Mutations at the interface of a nanobody with a bacterial phosphoesterase

Target, a bacterial phosphoesterase (possibly a single domain of it): MKIAIVSDSHDNLATLEKAFSYLNKEGIKTVVHCGDVCAPGTLKEISRLFPGEIHLVFGNVDGDQYSMLKAREEGKLPNVKFYGDSGELDIDGRRIAFCHKPLPAQGLAASGKYDLVFYGHTHQPGEEKTGKCRLVNPGTLAGMFSKATFAVYDTKTDKLELKLVEKLQESKN

Starting nanobody, numbered sequentially along the chain rather than by an antibody scheme: EVQLVESGGGLVQAGESLRLSCAASGSTSNIFSMGWYRQPPGKQREGVAAIYDSDSTEYAESVKGRFAISKANAKNTVYLQMNSLRPEDTAVYYCKVLVNMRHYWGQGTQVTVSS

Predicted starting complex, target first:
Amino acid sequence: MKIAIVSDSHDNLATLEKAFSYLNKEGIKTVVHCGDVCAPGTLKEISRLFPGEIHLVFGNVDGDQYSMLKAREEGKLPNVKFYGDSGELDIDGRRIAFCHKPLPAQGLAASGKYDLVFYGHTHQPGEEKTGKCRLVNPGTLAGMFSKATFAVYDTKTDKLELKLVEKLQESKN
Amino acid sequence: EVQLVESGGGLVQAGESLRLSCAASGSTSNIFSMGWYRQPPGKQREGVAAIYDSDSTEYAESVKGRFAISKANAKNTVYLQMNSLRPEDTAVYYCKVLVNMRHYWGQGTQVTVSS
């Protein structure tokens, strides 16, 4: 299956709308969000825009985590799963970990437990290996000091593809 | 596999200009971005400029207005025009290319700016 990895949206609703419109058109049902959303209202909008499952860790500027967790408890974020500071998934036998900051991500990658580790924080997209583990940053959806990007991972082919959000806009005109 | 060949470095006086070039060869289909980093003496490597396959550009604050990045897609080549050079621009300059989620680095070219 294909899953999307996004991070560091920093309340940029315009790039979120473009990115999630693409994911919905591609039939992608799973998103991993590596943190820095940042406002509870932005998370509510992400939940509305993407009907599939959203797996979220907190970043360093997610300042109102209590309101996010309370909204989830009250049923207002039915498709959002919170993992605290780090999370893990097994999808089609691919062992995946995710967190926000690079040092914890490097530790997870070095553990030998995971095939892929996703992280954010630096806003710099790319992949490197630690042993056999693929350590991956999808870039930022903010688009403030770096161009907005995200990644798509295909569990069947083991391929990662980086997407530049500004190229995704199909004219509604 | 991607190989990068850098050129254009050298010794210049403050206020002068240099143009760096970097040609990418090998598996260069779908280059996502190309750019330049530098490592000043005794300091960590830092980003200078990047250009994306959308032709959008980014610059470090310290070089905005003085440096210009450009590319020739037919040649898979990125250029860095460095104007109004300062002694603080002295560094080894590295070409970087992002292809298929992987970063490829050149060997570096020395730029030295004397007062």

Every structure and every effect on binding described here is predicted by computation, and none is measured.

1. The first candidate carries S56H. In the starting nanobody, Ser56 of CDR2 rests against the target's Lys147 and hydrogen-bonds to its Glu166. The candidate is inferior by the score, and the starting design remains the parent sequence. No reliable binding pose is predicted, so the new contacts are unknown. An imidazole ring may be too bulky to sit comfortably where serine fits between these two target side chains.

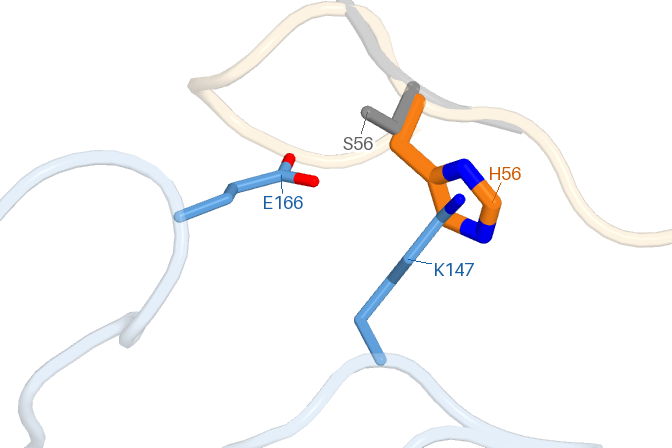
S56H laid onto the parent's pose near target Lys147 and Glu166, with the old side chain in gray, the new one in orange and target residues in blue. Only one of the repeated predictions is pictured each time, with dashes for its possible hydrogen bonds; the description keeps to bonds found in a majority of the models.

2. S54K alters another CDR2 serine, which hydrogen-bonds to Glu166 and touches both Glu166 and Lys167 in a target helix. By the score, this candidate is inferior to the parent sequence, and its position on the target is uncertain. Although lysine could in principle pair with Glu166, it also brings a long, positively charged chain close to Lys167, which may be the greater cost.

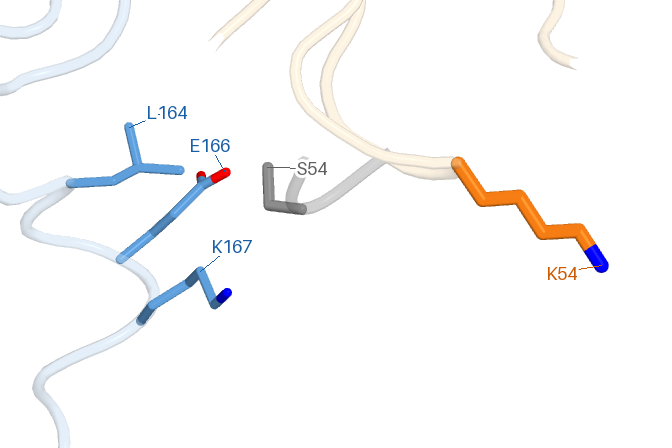
S54K superposed on the parent's pose, with target Leu164, Glu166 and Lys167.

3. D53E/L98S changes two loops at once. Asp53 in CDR2 forms a salt bridge with the target's Lys167, while Leu98 in CDR3 only grazes the target's Pro125 and Leu162. The pair proves far inferior by the score and yields no dependable pose. Glutamate keeps the charge but extends its reach, and serine removes nonpolar surface next to a hydrophobic patch. Either could be responsible, since neither is tested alone.

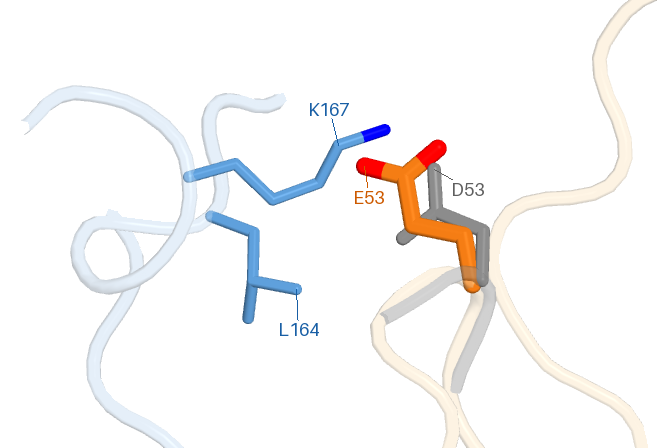
D53E laid onto the parent's pose beside target Leu164 and Lys167.

4. F32L replaces a CDR1 phenylalanine that lies across the target's strand residues Thr149, Leu162, Lys163 and Leu164. The result is inferior by the score, with no well-defined placement of the nanobody. Leucine is hydrophobic too, but it is smaller and branched, and probably cannot cover this largely nonpolar surface as a flat ring does.

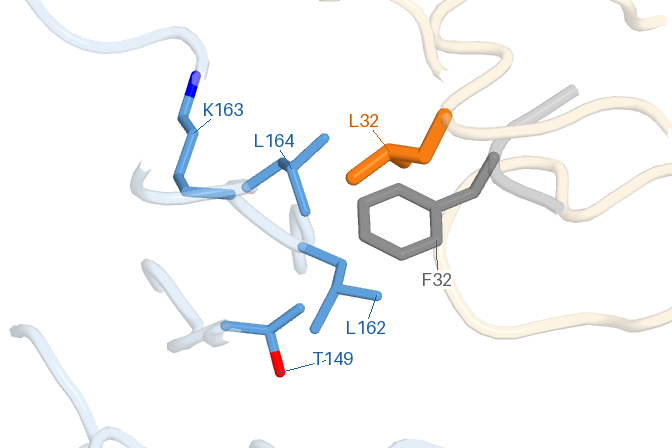
F32L with target Thr149, Leu162, Lys163 and Leu164.

5. In E58T, the residue replaced is a CDR2 glutamate that touches Ser146 and Lys147 in a target loop and hydrogen-bonds to the Lys147 backbone. This candidate is superior by the score and becomes the parent sequence. Thr58 hydrogen-bonds to the backbone of the target's Phe145 and lies against Phe145 and Lys147. Elsewhere, the nanobody's Tyr52 gains a hydrogen bond to the Lys147 backbone, its framework Tyr37 gains one to the target's Gln124, and its Met101 comes to rest against the target's Glu127. The shorter, neutral side chain may let the nanobody settle closer to the loop, which would account for new contacts well beyond the mutated site.

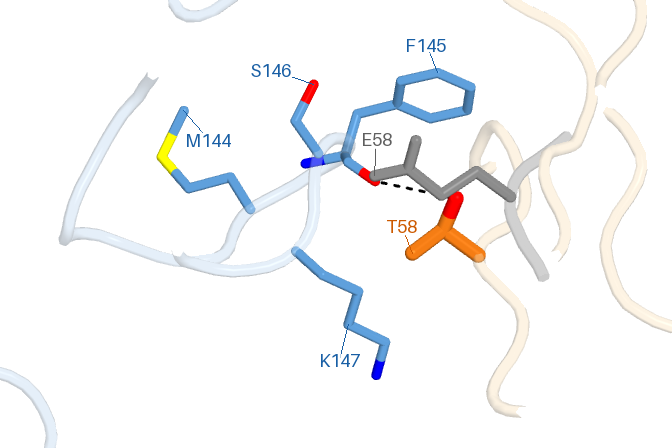
E58T beside the target loop of Met144, Phe145, Ser146 and Lys147.

6. M101N falls in CDR3. Met101 contacts the target's Gly126, Glu127, Leu160 and Leu162, and its backbone hydrogen-bonds to that of Glu127. By the score the candidate is superior, so the parent sequence now carries E58T/M101N. Asn101 retains the backbone pairing, adds hydrogen bonds to Glu127 and to the Leu160 backbone, and stays in contact with Glu127 and Leu162. The nanobody's Leu98 also now sits firmly against the target's Pro125 and Leu162. Despite the nearby leucines, this site offers polar partners, and an amide that can both donate and accept hydrogen bonds appears to use them better than methionine.

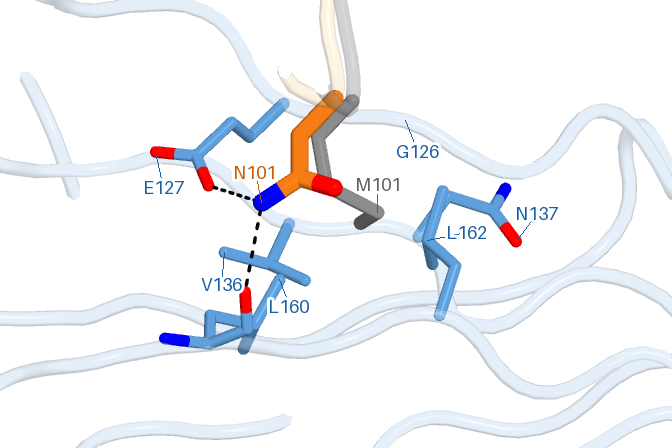
M101N among target residues including Gly126, Glu127, Leu160 and Leu162.

7. Y52P acts on the CDR2 tyrosine that leans against the target's Lys147 and Leu164 and hydrogen-bonds to the Lys147 backbone. The candidate is far inferior by the score, and no trustworthy pose emerges. Proline has neither the aromatic face nor the hydroxyl of tyrosine, and losing both is a likely cause. Its restricted backbone may also distort the start of CDR2.

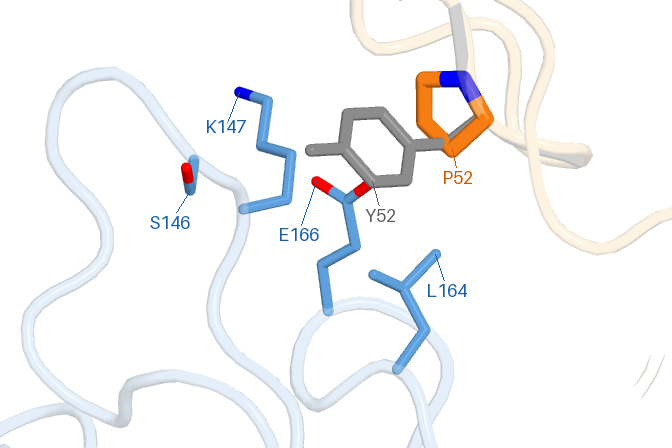
Y52P superposed on the parent's pose, with target Ser146, Lys147, Leu164 and Glu166.

8. F32Y/S54R adds a hydroxyl to the ring covering the target's Thr149 and Leu162 through Leu164, and replaces the serine that touches the target's Glu166 and Lys167. Together the mutations are far inferior by the score, leaving the binding mode unresolved. Arginine may meet the same difficulty near Lys167 as lysine in candidate 2, and the tyrosine hydroxyl may lack room or a partner. Their separate contributions cannot be assigned.

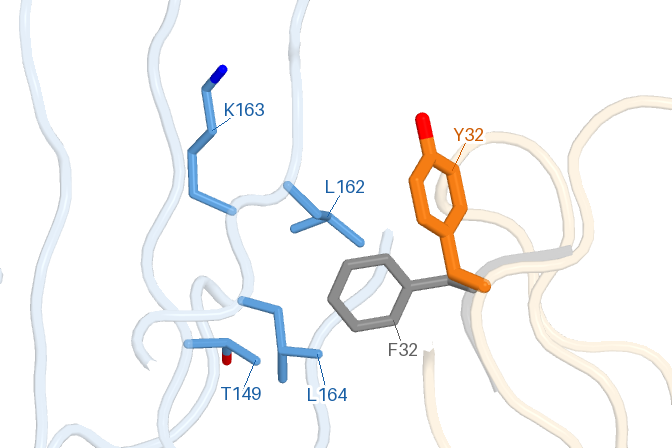
F32Y laid onto the parent's pose against target Thr149, Leu162, Lys163 and Leu164.

9. R102K exchanges one positive residue for another in CDR3, where Arg102 only brushes the target's Glu127 and Lys129. The candidate is on a par with the parent sequence by the score and is not adopted. Lys102 makes only a glancing contact with Glu127. A conservative change at the margin of the interface presumably has little to disturb.

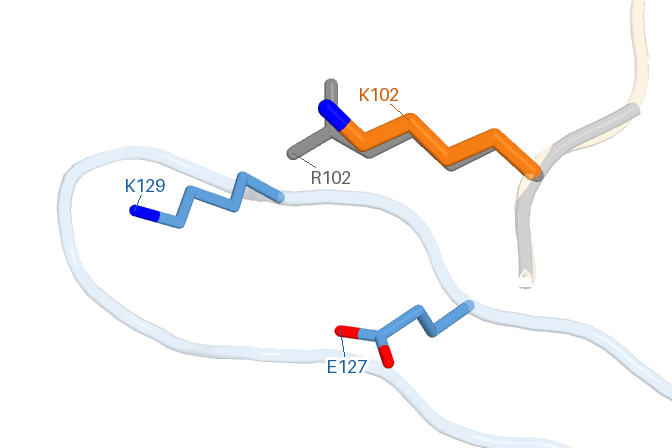
R102K near target Glu127 and Lys129.

10. S54D places a carboxylate where serine hydrogen-bonds to the target's Glu166 and touches its Lys167. By the score the two sequences are about equivalent, and the parent sequence stays. Asp54 lies against Lys167 but is also close to the like charge of Glu166. The backbone of the nanobody's Thr57 gains a hydrogen bond to the target's Lys147, while Phe32 loses contact with the target's Lys163 and Thr58 with Lys147. These gains and losses may roughly cancel. The position evidently accepts a short acidic residue more readily than lysine.

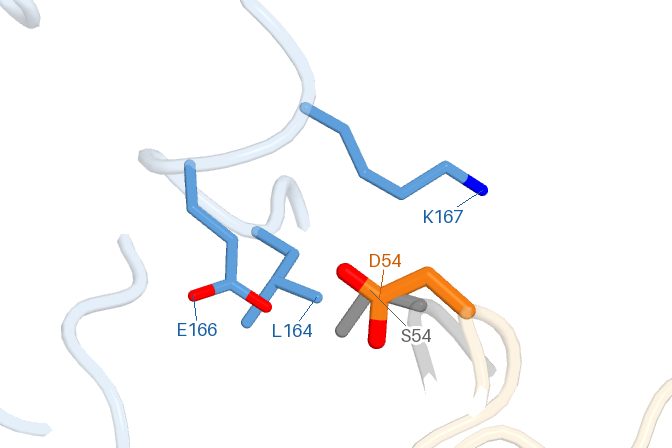
S54D with target Leu164, Glu166 and Lys167.

11. R102Y substitutes an aromatic ring for the arginine that skims the target's Glu127 and Lys129. The outcome is essentially unchanged by the score, and Arg102 is kept. Tyr102 hydrogen-bonds to Glu127 and rests against the target's Glu127 and Glu128, yet these extra contacts bring no clear predicted benefit. They may be too exposed to solvent to contribute much.

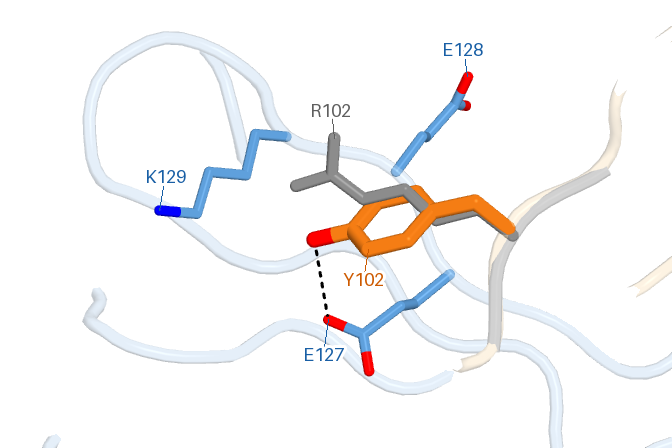
R102Y beside target Glu127, Glu128 and Lys129.

12. With S56D, aspartate replaces the serine that touches the target's Lys147 and hydrogen-bonds to its Glu166. The candidate is inferior by the score. Asp56 sits against Glu166 without the hydrogen bond and no longer contacts Lys147. The nanobody's Thr58 also loses Lys147, and its Leu98 loses the target's Leu162. Repulsion between the two carboxylates is the likely cause, and unlike Asp54 in candidate 10, this aspartate has no compensating contact with a lysine.

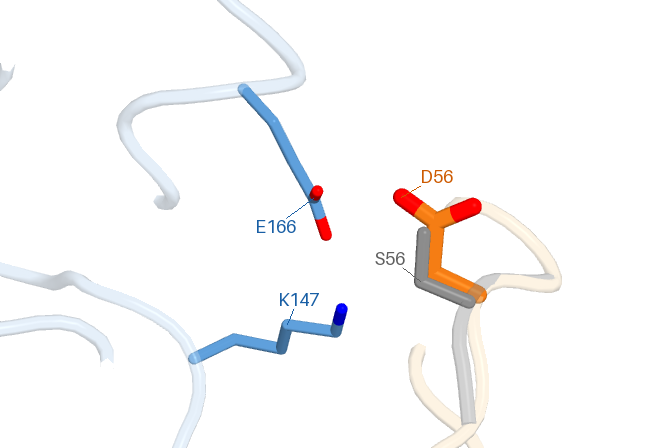
S56D with target Lys147 and Glu166.

13. S56Y/N101D again replaces the serine next to the target's Lys147 and Glu166, along with the asparagine that hydrogen-bonds to the target's Glu127 and Leu160 backbone. This combination is far inferior by the score, and the nanobody cannot be placed with confidence. Tyrosine adds considerable bulk at position 56, while aspartate removes a hydrogen-bond donor and sets a negative charge beside Glu127. This candidate alone cannot distinguish the two effects.

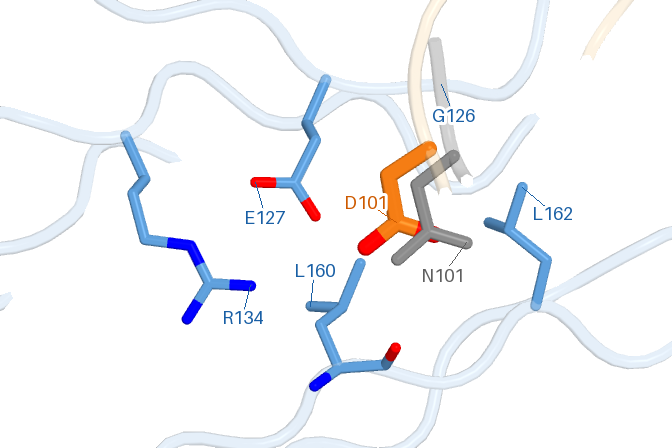
N101D superposed on the parent's pose, with target residues including Gly126, Glu127, Leu160 and Leu162.

14. S56Y is next tested by itself, at the serine that spans the target's Lys147 and Glu166. It is far inferior to the parent sequence by the score. Tyr56 leaves Lys147, lies against the target's Leu164, Glu166 and Lys167, and hydrogen-bonds to the Glu166 backbone. The nanobody's Ser54 loses both its hydrogen bond and its contact with Glu166, and Leu98 parts from the target's Leu162. The large ring seems to make its own contacts by unsettling the fit around it. Because S56Y suffices for a large decline, candidate 13 says little about N101D.

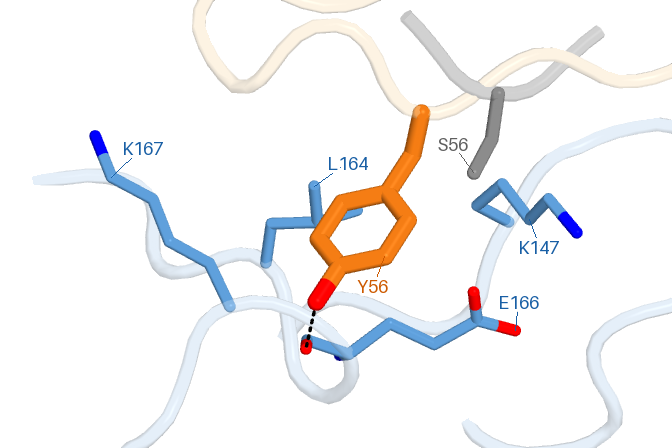
S56Y among target Lys147, Leu164, Glu166 and Lys167.

15. Y52D puts a short acidic residue in place of the tyrosine that contacts the target's Lys147 and Leu164 and bonds to the Lys147 backbone. By the score it is far inferior, and no credible pose is found. A carboxylate might attract Lys147, but it cannot supply the nonpolar surface or reach of tyrosine. The similar result with proline suggests that the missing tyrosine side chain is the main problem in both candidates.

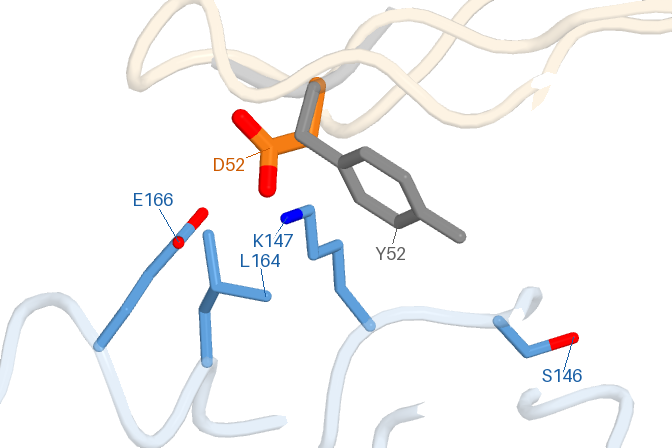
Y52D laid onto the parent's pose near target Ser146, Lys147, Leu164 and Glu166.

16. S56P/H103N replaces the serine beside the target's Lys147 and Glu166, and also a CDR3 histidine that hydrogen-bonds to the backbone of the target's Pro125. The candidate is superior by the score, and both mutations enter the parent sequence. Pro56 nestles against Lys147 and Glu166 without a hydrogen bond, and Asn103 preserves the bond to Pro125. The nanobody's Tyr37 gains contact with the target's Phe145, whereas Ser54 loses its interactions with Glu166 and Thr58 its contact with Lys147. The contacts alone do not explain the improvement. A compact proline may steady CDR2, or the smaller asparagine may fit better, but neither mutation is isolated. Hydrogen bonds from positions 54 and 56 to Glu166 do appear dispensable.

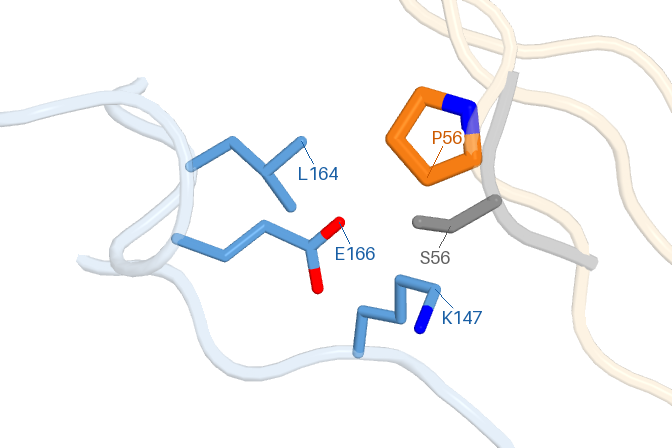
S56P with target Lys147, Leu164 and Glu166.

17. P56W exchanges the proline lying against the target's Lys147 and Glu166 for tryptophan. The candidate is inferior by the score, so proline is retained. Trp56 touches the same two residues, and the contacts therefore offer no clear explanation. Added bulk would be consistent with the histidine and tyrosine results, and the loss of proline's rigidity may also matter.

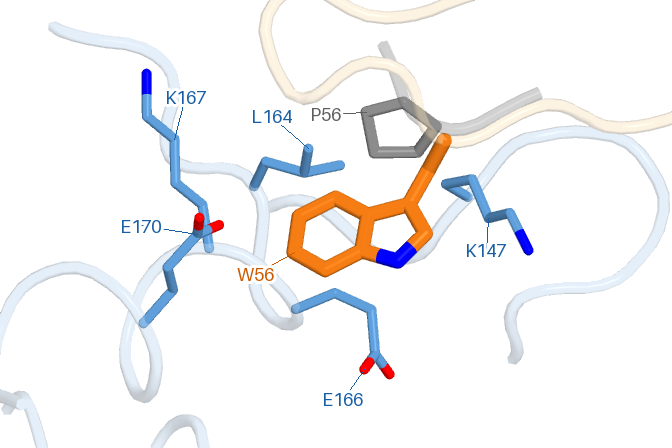
P56W near target Lys147, Leu164, Glu166, Lys167 and Glu170.

18. F32L is now applied to the current parent sequence, in which Phe32 still covers the target's Thr149, Leu162, Lys163 and Leu164. As in candidate 4, the mutation is inferior by the score. A pose is available here, and it shows Leu32 making only faint contact with Leu162, while the nanobody's Pro56 slips away from the target's Lys147. This supports the inference that leucine is too small to cover the patch.

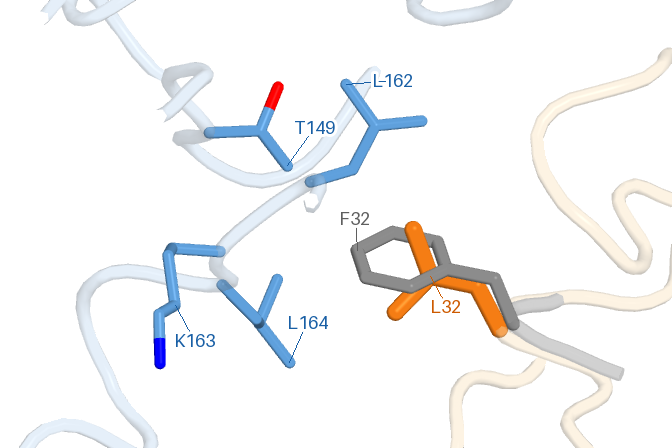
F32L against target Thr149, Leu162, Lys163 and Leu164.

The best design overall is candidate 16, which carries S56P/E58T/M101N/H103N. It is far superior to the starting nanobody by the score, and its interface is predicted with confidence.

Final nanobody: EVQLVESGGGLVQAGESLRLSCAASGSTSNIFSMGWYRQPPGKQREGVAAIYDSDPTTYAESVKGRFAISKANAKNTVYLQMNSLRPEDTAVYYCKVLVNNRNYWGQGTQVTVSS

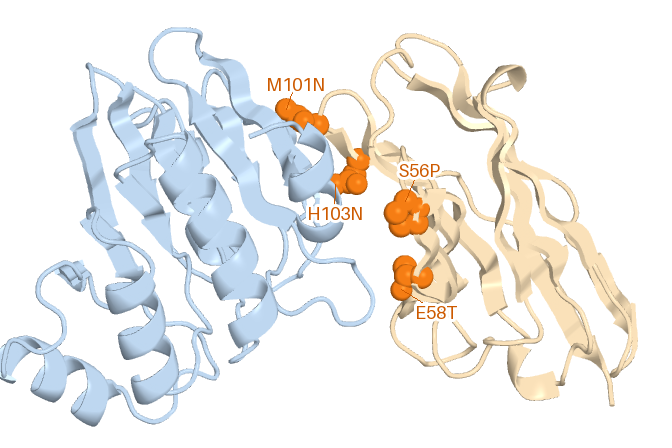
The whole final complex, with the target in pale blue, the nanobody in pale orange and the side chains that differ from the start as orange spheres.

The predictions favor a binder with two aromatic anchors: phenylalanine at position 32, over the target's Thr149 and Leu162 through Leu164, and tyrosine at 52, against the target's Lys147 and Leu164. Along the target's Phe145 to Lys147 loop, they favor a short, neutral hydrogen-bonding residue such as threonine at 58, with framework Tyr37 also touching Phe145. In CDR3, they favor asparagine at 101 to bond with the target's Glu127 and Leu160 backbone. The best design also has Leu98 against the target's Pro125 and Leu162, and Asn103 bonded to the Pro125 backbone, although neither position is tested alone.

Near the target's Glu166 and Lys167, compact side chains fare best in the predictions: serine or aspartate at binder position 54, and an uncharged serine or proline at 56. Position 102 accepts arginine, lysine or tyrosine with little difference. The changes predicted to weaken binding, and so to be avoided, are loss of either aromatic anchor, a long positive residue at 54, an aromatic ring or negative charge at 56, and the D53E/L98S combination.